# Substitutions in a minibinder against a bacterial DUF1810 domain-containing protein

Target, the DUF1810 domain-containing protein: MSTDRFLTAQAKPHAGYATALRELRAGEKVSHWIWYIFPQLAGMGRSDVAIRFALDDADEAREYLAEPTLRARLTEAVATVHTQMQPPRSIPLRTLMGGGIDAMKLVSSLTLFEYVSRGNPDCSTLLAHAEAVLAVATVQGYPRCAFTLAALARG

Starting minibinder, 90 residues: SEKEEELLEMQATAQTLFQLIAEAIYEYESEDGDPEEYKRLVKEIIKVAKENPELVKAFFEFLEEIDEDDEDLGDLGVLNPKFMRYLRRR

Predicted starting complex, target first:
């Protein structure tokens, strides 16, 4: 599957990238955009939308990050999540993401992108933000995704 | 270690089940939910549960230890990390 599906979904005037960023900056996700803003590895979610936006493996996640628009947007979104979790706002991840399920999905996505960002100089800012969010998320009871770690260990 | 790999795989399967349940609830309760997608997801849940009887048993043991008055139990995304910690401590 090509990265065009993400760019198309993110371009929509409702629940697109601009909506996602606005909601994160306001302090709480409301709309249903998690799958194409914070993509996850295939095989955990099995709904139609989860399958459509799933990344098949680490190589597809690398292809996602090779697209400059997608890389820049993910970097900005993760930085925004981190900022909202820090003083003075100090918003718990569960609250920011509109519930624990989407908090887990965010952590699953960042577990994957942290892994594939290592050793890629174009991704150094994204990696730093992902590590910072994952550290705070872990303290809040959302450790790195076991499903993603298991899949990446298999290669 | 081999023991740590087995724990990670059990935790991964548990995460899959929690995700499937969350997806099924969405299809059942949402305005734009699809009843056929709900049925398919329920079949997936049953299949994974039948394939992993040790995980199902562990989940019911976990439920015996939960404080039923915990105000956060209504959020499936809070229950999942608690179960992951339980699996590690078993």
């Amino acid at each position: 599957m090509s990265t065009d599906r993400f760019l198309t979904a993110q371009a929509k005037p409702h629940a697109g990238y601009a909506t996602a960023l606005r909601e994160l900056r306001a302090g709480e996700k409301v709309s249903h955009w998690i799958w194409y803003i914070f993509p996850q590895l295939a095989g955990m979610g099995r709904s139609d939308v989860a399958i459509r936006f799933a990344l098949d493996d680490a190589d597809e996640a690398r292809e996602y990050l090779a697209e400059p628009t997608l890389r820049a947007r993910l970097t900005e979104a993760v930085a925004t999540v981190h900022t909202q979790m820090q003083p003075p706002r100090s918003i718990p991840l569960r609250t920011l993401m509109g519930g624990g399920i989407d908090a887990m999905k965010l952590v699953s996505s960042l577990t994957l992108f942290e892994y594939v960002s290592r050793g890629n100089p174009d991704c150094s800012t994204l990696l730093a933000h992902a590590e910072a969010v994952l550290a705070v998320a872990t303290v809040q009871g959302y450790p790195r995704c076991a499903f993603t770690l298991a899949a990446l260990a298999r290669g | 270690s081999e023991k740590e790999e087995e724990l990670l795989e059990m935790q991964a399967t548990a995460q899959t089940l929690f995700q499937l349940i969350a997806e099924a609830i969405y299809e059942y309760e949402s305005e734009d939910g699809d009843p056929e997608e709900y049925k398919r997801l329920v079949k997936e849940i049953i299949k994974v549960a039948k394939e992993n009887p040790e995980l199902v048993k562990a989940f019911f043991e976990f439920l015996e230890e939960i404080d039923e008055d915990d105000e956060d139990l209504g959020d499936l995304g809070v229950l999942n990390p608690k179960f992951m910690r339980y699996l590690r401590r078993r």

On one side of the site, a target loop presents Met44, Arg46 and Ser47 to the binder's first two helices. Helix 1 also lies against target Ala146 and Phe147, while a binder loop and helix 4 meet target Arg94, Ile101, Met104 and Tyr142.

All structures and binding effects described here are computed, not measured. Each candidate is made from the running best, initially the starting design, and compared with it.

## T16I

Does T16I tend to improve or spoil binding?

Result: It is predicted to do neither. In helix 1, binder Thr16 only grazes target Gly43, Met44, Arg46 and Phe147. Isoleucine rests against the Phe147 ring, a reasonable hydrophobic pairing that brings no clear gain alone. The running best is unchanged.

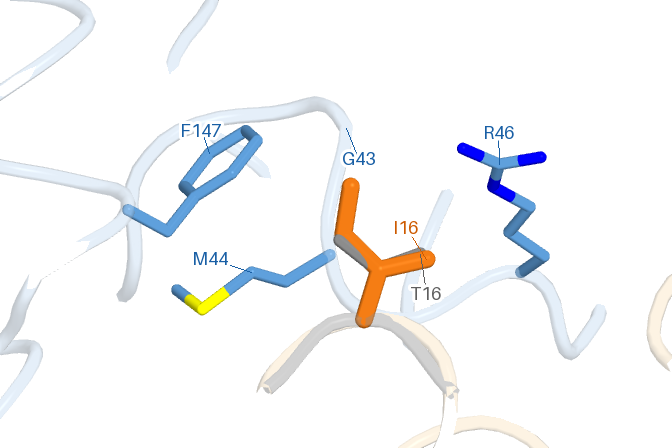
T16I beside target Met44, Arg46 and Phe147, with the old side chain gray, the new one orange and target residues blue. Only one of the repeated predictions is pictured each time, with dashes for its possible hydrogen bonds; some don't hold up in repeat predictions, and the text doesn't count them.

## A12Y + E27H + D75E

Is A12Y + E27H + D75E likely to strengthen binding?

Result: No, predicted binding is far weaker, and the candidate is dropped. Binder Ala12 sits against target Phe147, and binder Asp75 forms a salt bridge with target Arg94, while binder Glu27 has no stable partner. The candidate cannot be placed reliably on the target. Tyrosine may crowd Phe147, or the longer glutamate may misalign the bridge, but neither effect is isolated.

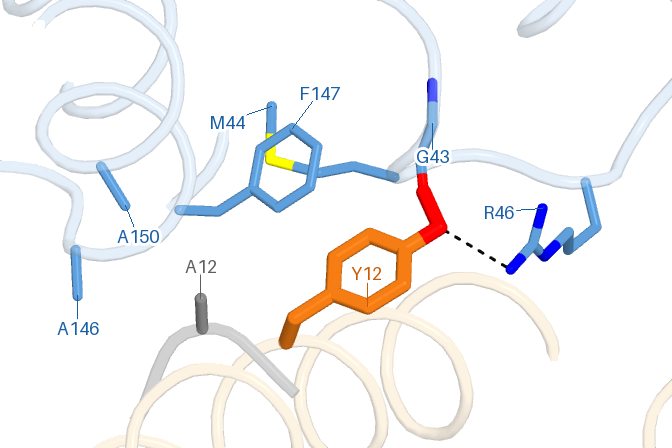
A12Y among target Met44, Arg46, Ala146 and Phe147.

## L8V + E37L + R40K

Does L8V + E37L + R40K reduce affinity for the target?

Result: Yes, computed affinity falls sharply, so none is kept. Binder Leu8 covers target Ala146, Leu149 and Ala150, while binder Glu37 and Arg40 hydrogen-bond to the backbones of target Asp48 and Arg46, respectively. No dependable pose emerges afterward. Valine's shorter reach and the loss or alteration of those hydrogen-bonding groups could all contribute.

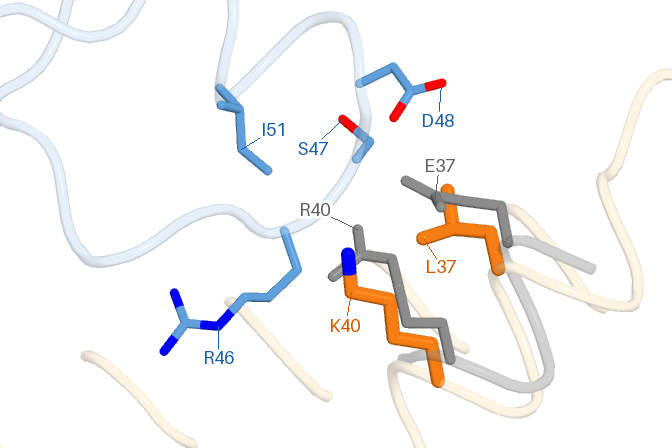
E37L and R40K near target Arg46, Ser47 and Asp48.

## A12M + A22M + D75N

If the A12M + A22M + D75N candidate were made, would it lose grip on the target?

Result: Yes, its grip is expected to loosen greatly, and the running best stands. Binder Ala12 and Ala22 lie against target Phe147 and Ile101, where methionines may not fit. Asparagine also removes the charge that pairs binder Asp75 with target Arg94. With the new pose uncertain, these remain possibilities.

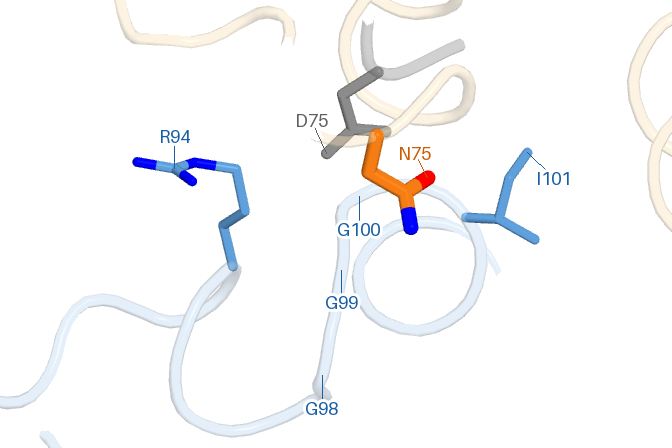
D75N beside target Arg94, Gly100 and Ile101.

## E37R

Would the binder bind better or worse after E37R?

Result: Much worse, according to the prediction, so Glu37 stays. This helix 2 residue lies near the like-charged target Asp48, which makes a charge reversal look attractive. Yet it also hydrogen-bonds to the Asp48 backbone, and the arginine candidate finds no convincing pose. That bond may matter more than the repulsion.

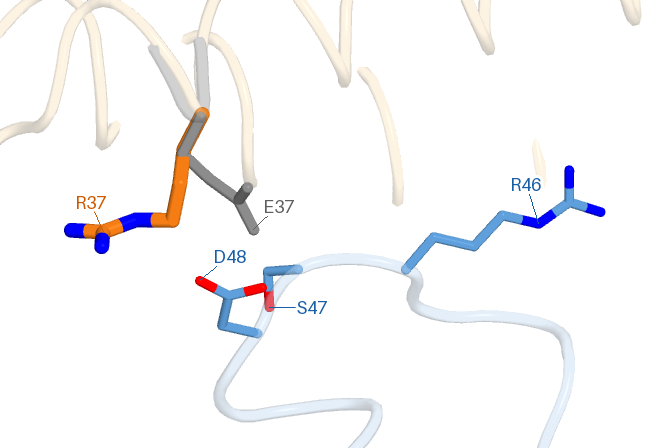
E37R laid onto the earlier design's pose, with target Arg46, Ser47 and Asp48.

## Q11G

Does Q11G tend to help or harm binding?

Result: It harms predicted binding severely and is discarded. Binder Gln11 only brushes target Ala146, so contacts do not explain why the candidate lacks a reliable pose. Glycine's flexibility may destabilize helix 1.

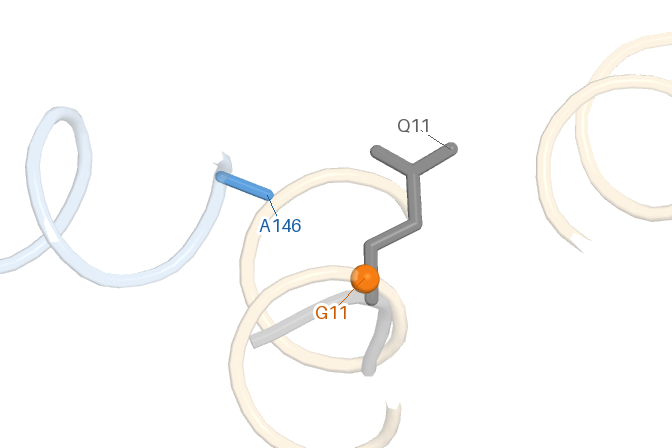
Q11G next to target Ala146.

## A12Y + E44G + L76V

Is A12Y + E44G + L76V likely to strengthen binding?

Result: No, modelled binding weakens greatly, and the starting design remains the running best. Tyrosine again adds bulk facing target Phe147, glycine removes binder Glu44's salt bridge to target Arg46, and valine shortens binder Leu76, which touches target Ile101. The resulting pose is uncertain, and any of the three could be responsible.

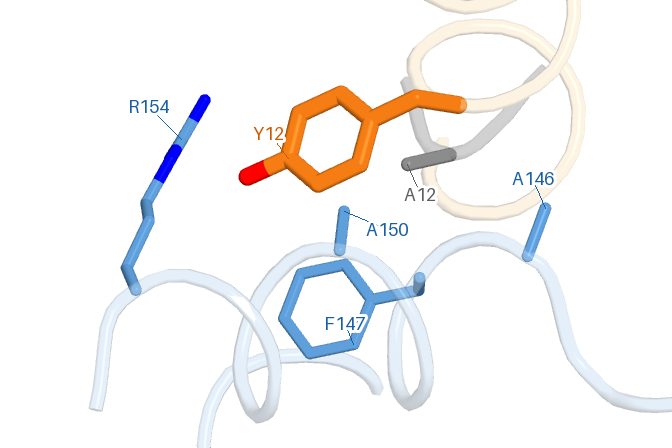
A12Y with target Ala146, Phe147, Ala150 and Arg154.

## P81M

Does P81M reduce affinity for the target?

Result: No, predicted affinity holds about steady. In helix 4, binder Pro81 leans on target Tyr142. Methionine keeps that contact and reaches target Met104, Gly141 and Pro143, while binder Gln15 and Gln19 pick up target Met104 and Lys105. The broader contact brings no clear advantage, and proline stays.

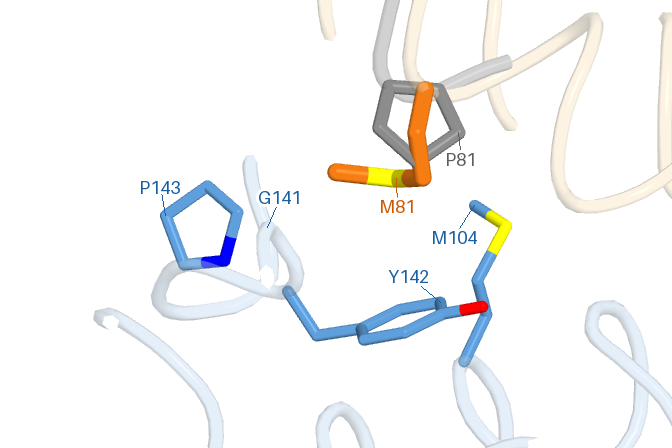
P81M among target Met104, Gly141, Tyr142 and Pro143.

## T16I + Q19M + G74H

If the T16I + Q19M + G74H candidate were made, would it lose grip?

Result: No, its grip is predicted to tighten greatly, and it becomes the running best. Binder Gln19 touches target Met44 and Gly45, whereas methionine spans Met44, Ile101 and Lys105. Binder Ile16 meets target Phe147, and His74, replacing a loop glycine with no lasting contact, skims target Arg94.

Since T16I alone is neutral, methionine's fit between hydrophobic side chains is a plausible explanation. Still, His74 or cooperation among the substitutions could matter.

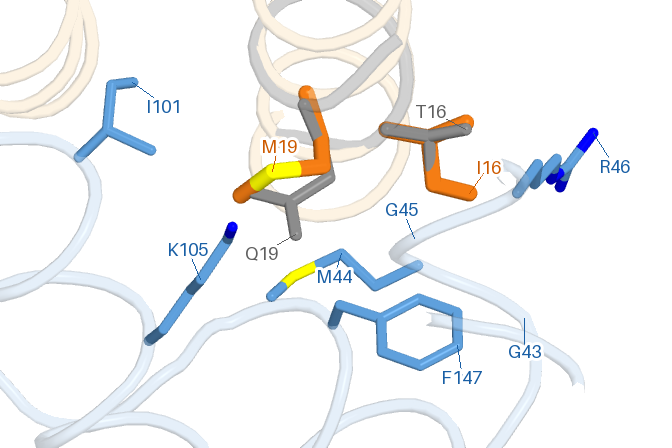
Q19M and T16I with target Met44, Ile101, Lys105 and Phe147.

## L8R + E9F + L20F

Would the binder bind better or worse after L8R + E9F + L20F?

Result: Far worse, as modelled, so none carries forward. Binder Arg8 gives up leucine's hydrophobic patch on target Ala146, Leu149 and Ala150, and Phe9 forfeits the salt bridge to target Arg154. Binder Phe20 keeps target Arg46 and adds Gly45.

Elsewhere, binder Met19 gains target Met104, but Gln15 stops resting on target Ala146 and Glu23 loses a hydrogen bond to target Ser47. The losses appear to outweigh the gains.

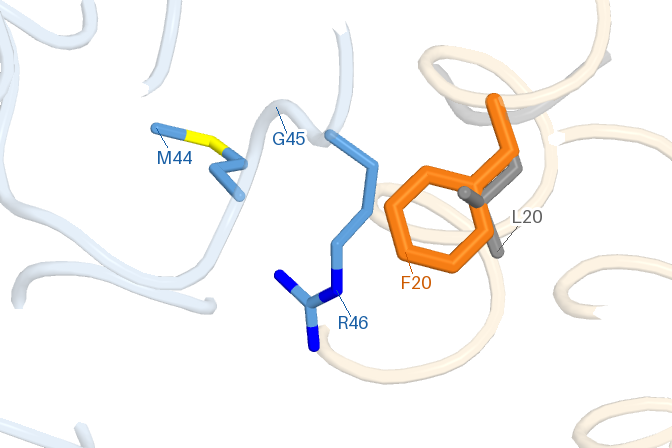
L20F beside target Met44, Gly45 and Arg46.

## A12L

Does A12L tend to improve or spoil binding?

Result: It spoils computed binding badly, and alanine stays. Leucine keeps target Phe147 and adds Ala146, but binder Leu8, one helical turn away, loses its whole patch. Binder Tyr26 now touches target His32 and Trp35, and binder Leu41 reaches target Ser47. This suggests that bulk at position 12 shifts the binder, which also fits the earlier tyrosine and methionine candidates.

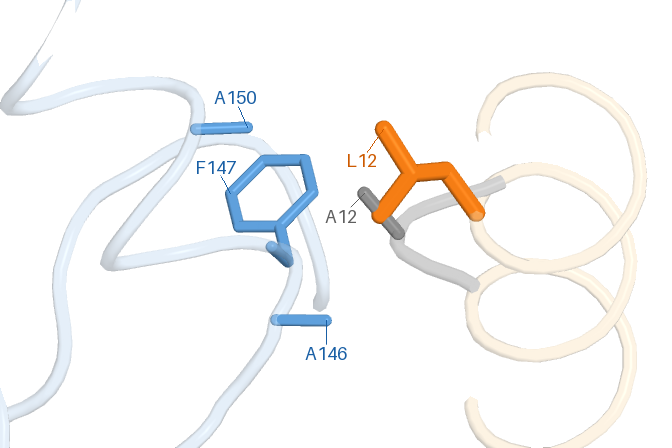
A12L with target Ala146, Phe147 and Ala150.

## I45T

Is I45T likely to strengthen binding?

Result: Yes, stronger binding is predicted, and Thr45 joins the running best. Neither isoleucine nor the smaller, more polar threonine makes lasting contact with the target from this helix 2 position, so contacts leave the gain unexplained.

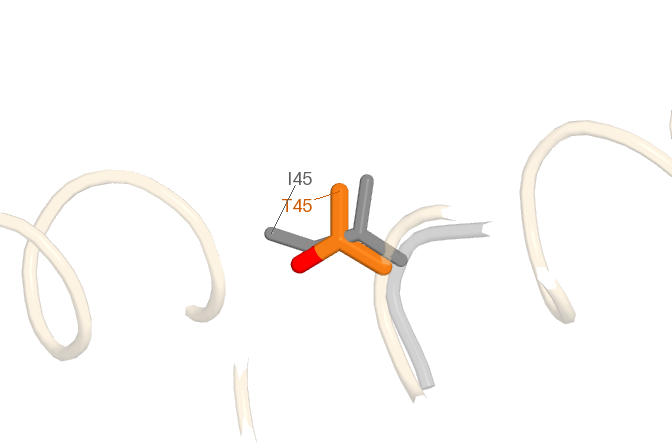
I45T, with no target residue close enough to draw.

## Q11R + D75V + P81V

Does Q11R + D75V + P81V reduce affinity?

Result: Yes, expected affinity drops steeply, and the candidate is set aside. Binder Arg11, like glutamine, only grazes target Ala146, while Val81 keeps target Tyr142 and adds Gly141. Binder Val75 loses aspartate's salt bridge to target Arg94 and its hydrogen bond to the Gly100 backbone.

Binder Asp72 also loses its bridge to Arg94, Gly77 its backbone hydrogen bond to Tyr142, and Glu37 its contact with target Ser47. Disruption around Arg94 is a likely cause, though D75V is not tested alone.

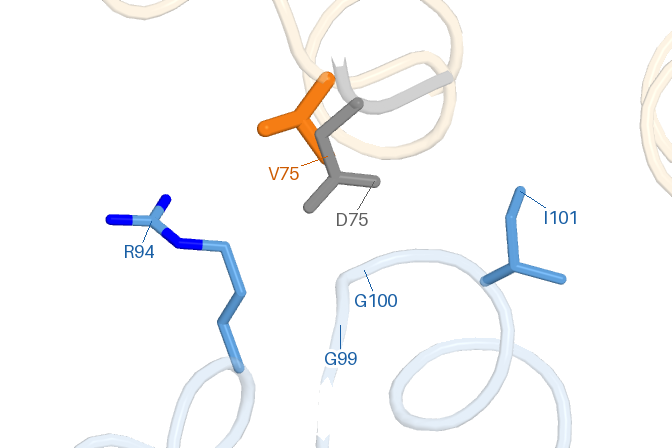
D75V near target Arg94, Gly100 and Ile101.

## E44Y + D72I + V78Q

If the E44Y + D72I + V78Q candidate were made, would it lose grip?

Result: Yes, its modelled grip loosens greatly, leaving the running best in place. Binder Glu44 and Asp72 pair with target Arg46 and Arg94, respectively, and binder Val78 lies against Arg94. No trustworthy pose remains, perhaps because both arginines lose an acidic partner at once.

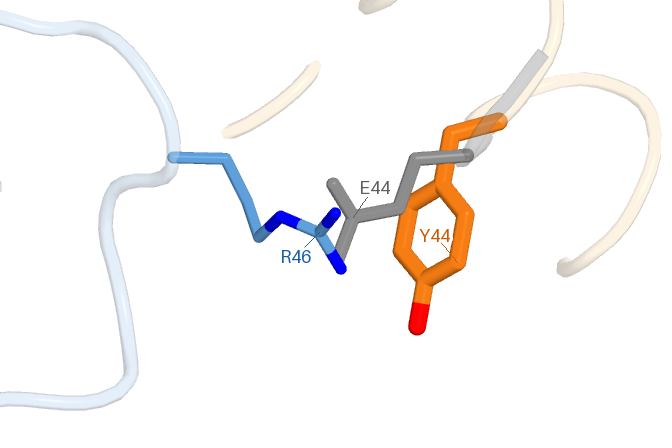
E44Y beside target Arg46.

## N80L

Would the binder bind better or worse after N80L?

Result: Better, by prediction, and the substitution is kept. In helix 4, both asparagine and leucine contact target Met104, but leucine's nonpolar side chain probably suits methionine better. The gain comes although binder Gln15 no longer rests against target Ala146.

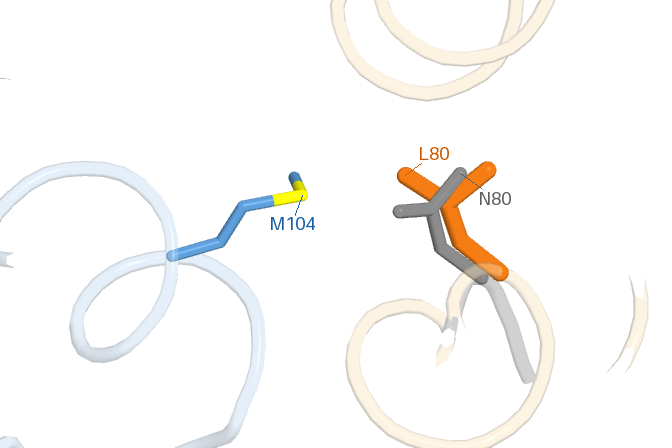
N80L next to target Met104.

## Which design comes out best?

The overall best carries T16I + Q19M + I45T + G74H + N80L. It has a confidently modelled interface and is predicted to bind far better than the starting design.

Its sequence: SEKEEELLEMQATAQILFMLIAEAIYEYESEDGDPEEYKRLVKETIKVAKENPELVKAFFEFLEEIDEDDEDLHDLGVLLPKFMRYLRRR

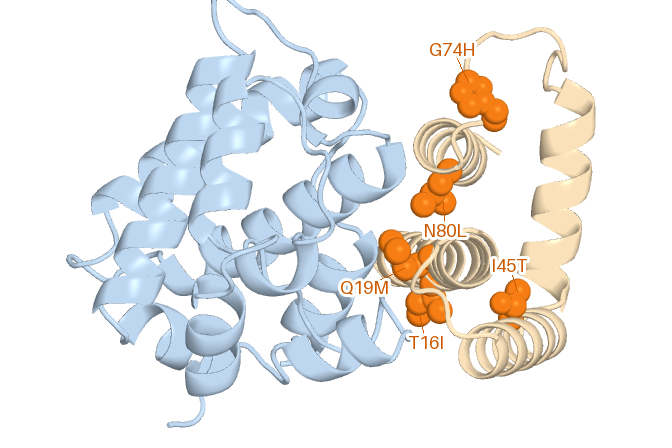
The whole final complex, with the target pale blue, the binder pale orange and side chains that differ from the start as orange spheres.

## What does this target want from a binder?

The predictions favor nonpolar side chains sized to their surroundings: binder Leu8 on the patch around target Leu149, a small Ala12 against target Phe147, Met19 between target Met44 and Ile101, and Leu80 on target Met104. The evidence for Met19 is shared with Ile16 and His74, and Thr45 helps for no evident reason.

They also favor keeping the polar contacts. Binder Glu9 and Glu44 pair with target Arg154 and Arg46, and binder Asp72 and Asp75 with target Arg94. Binder Glu23, Glu37 and Arg40 hydrogen-bond to the target backbone from Arg46 to Asp48, as Gln15 does at Ala146 and Phe147. Among these, only Glu37 is tested alone.

The predictions argue against bulk at binder position 12, glycine at 11, arginine at 37 and combinations that remove acids facing the target's arginines. Added contact alone does not ensure a predicted gain, especially when existing contacts are displaced.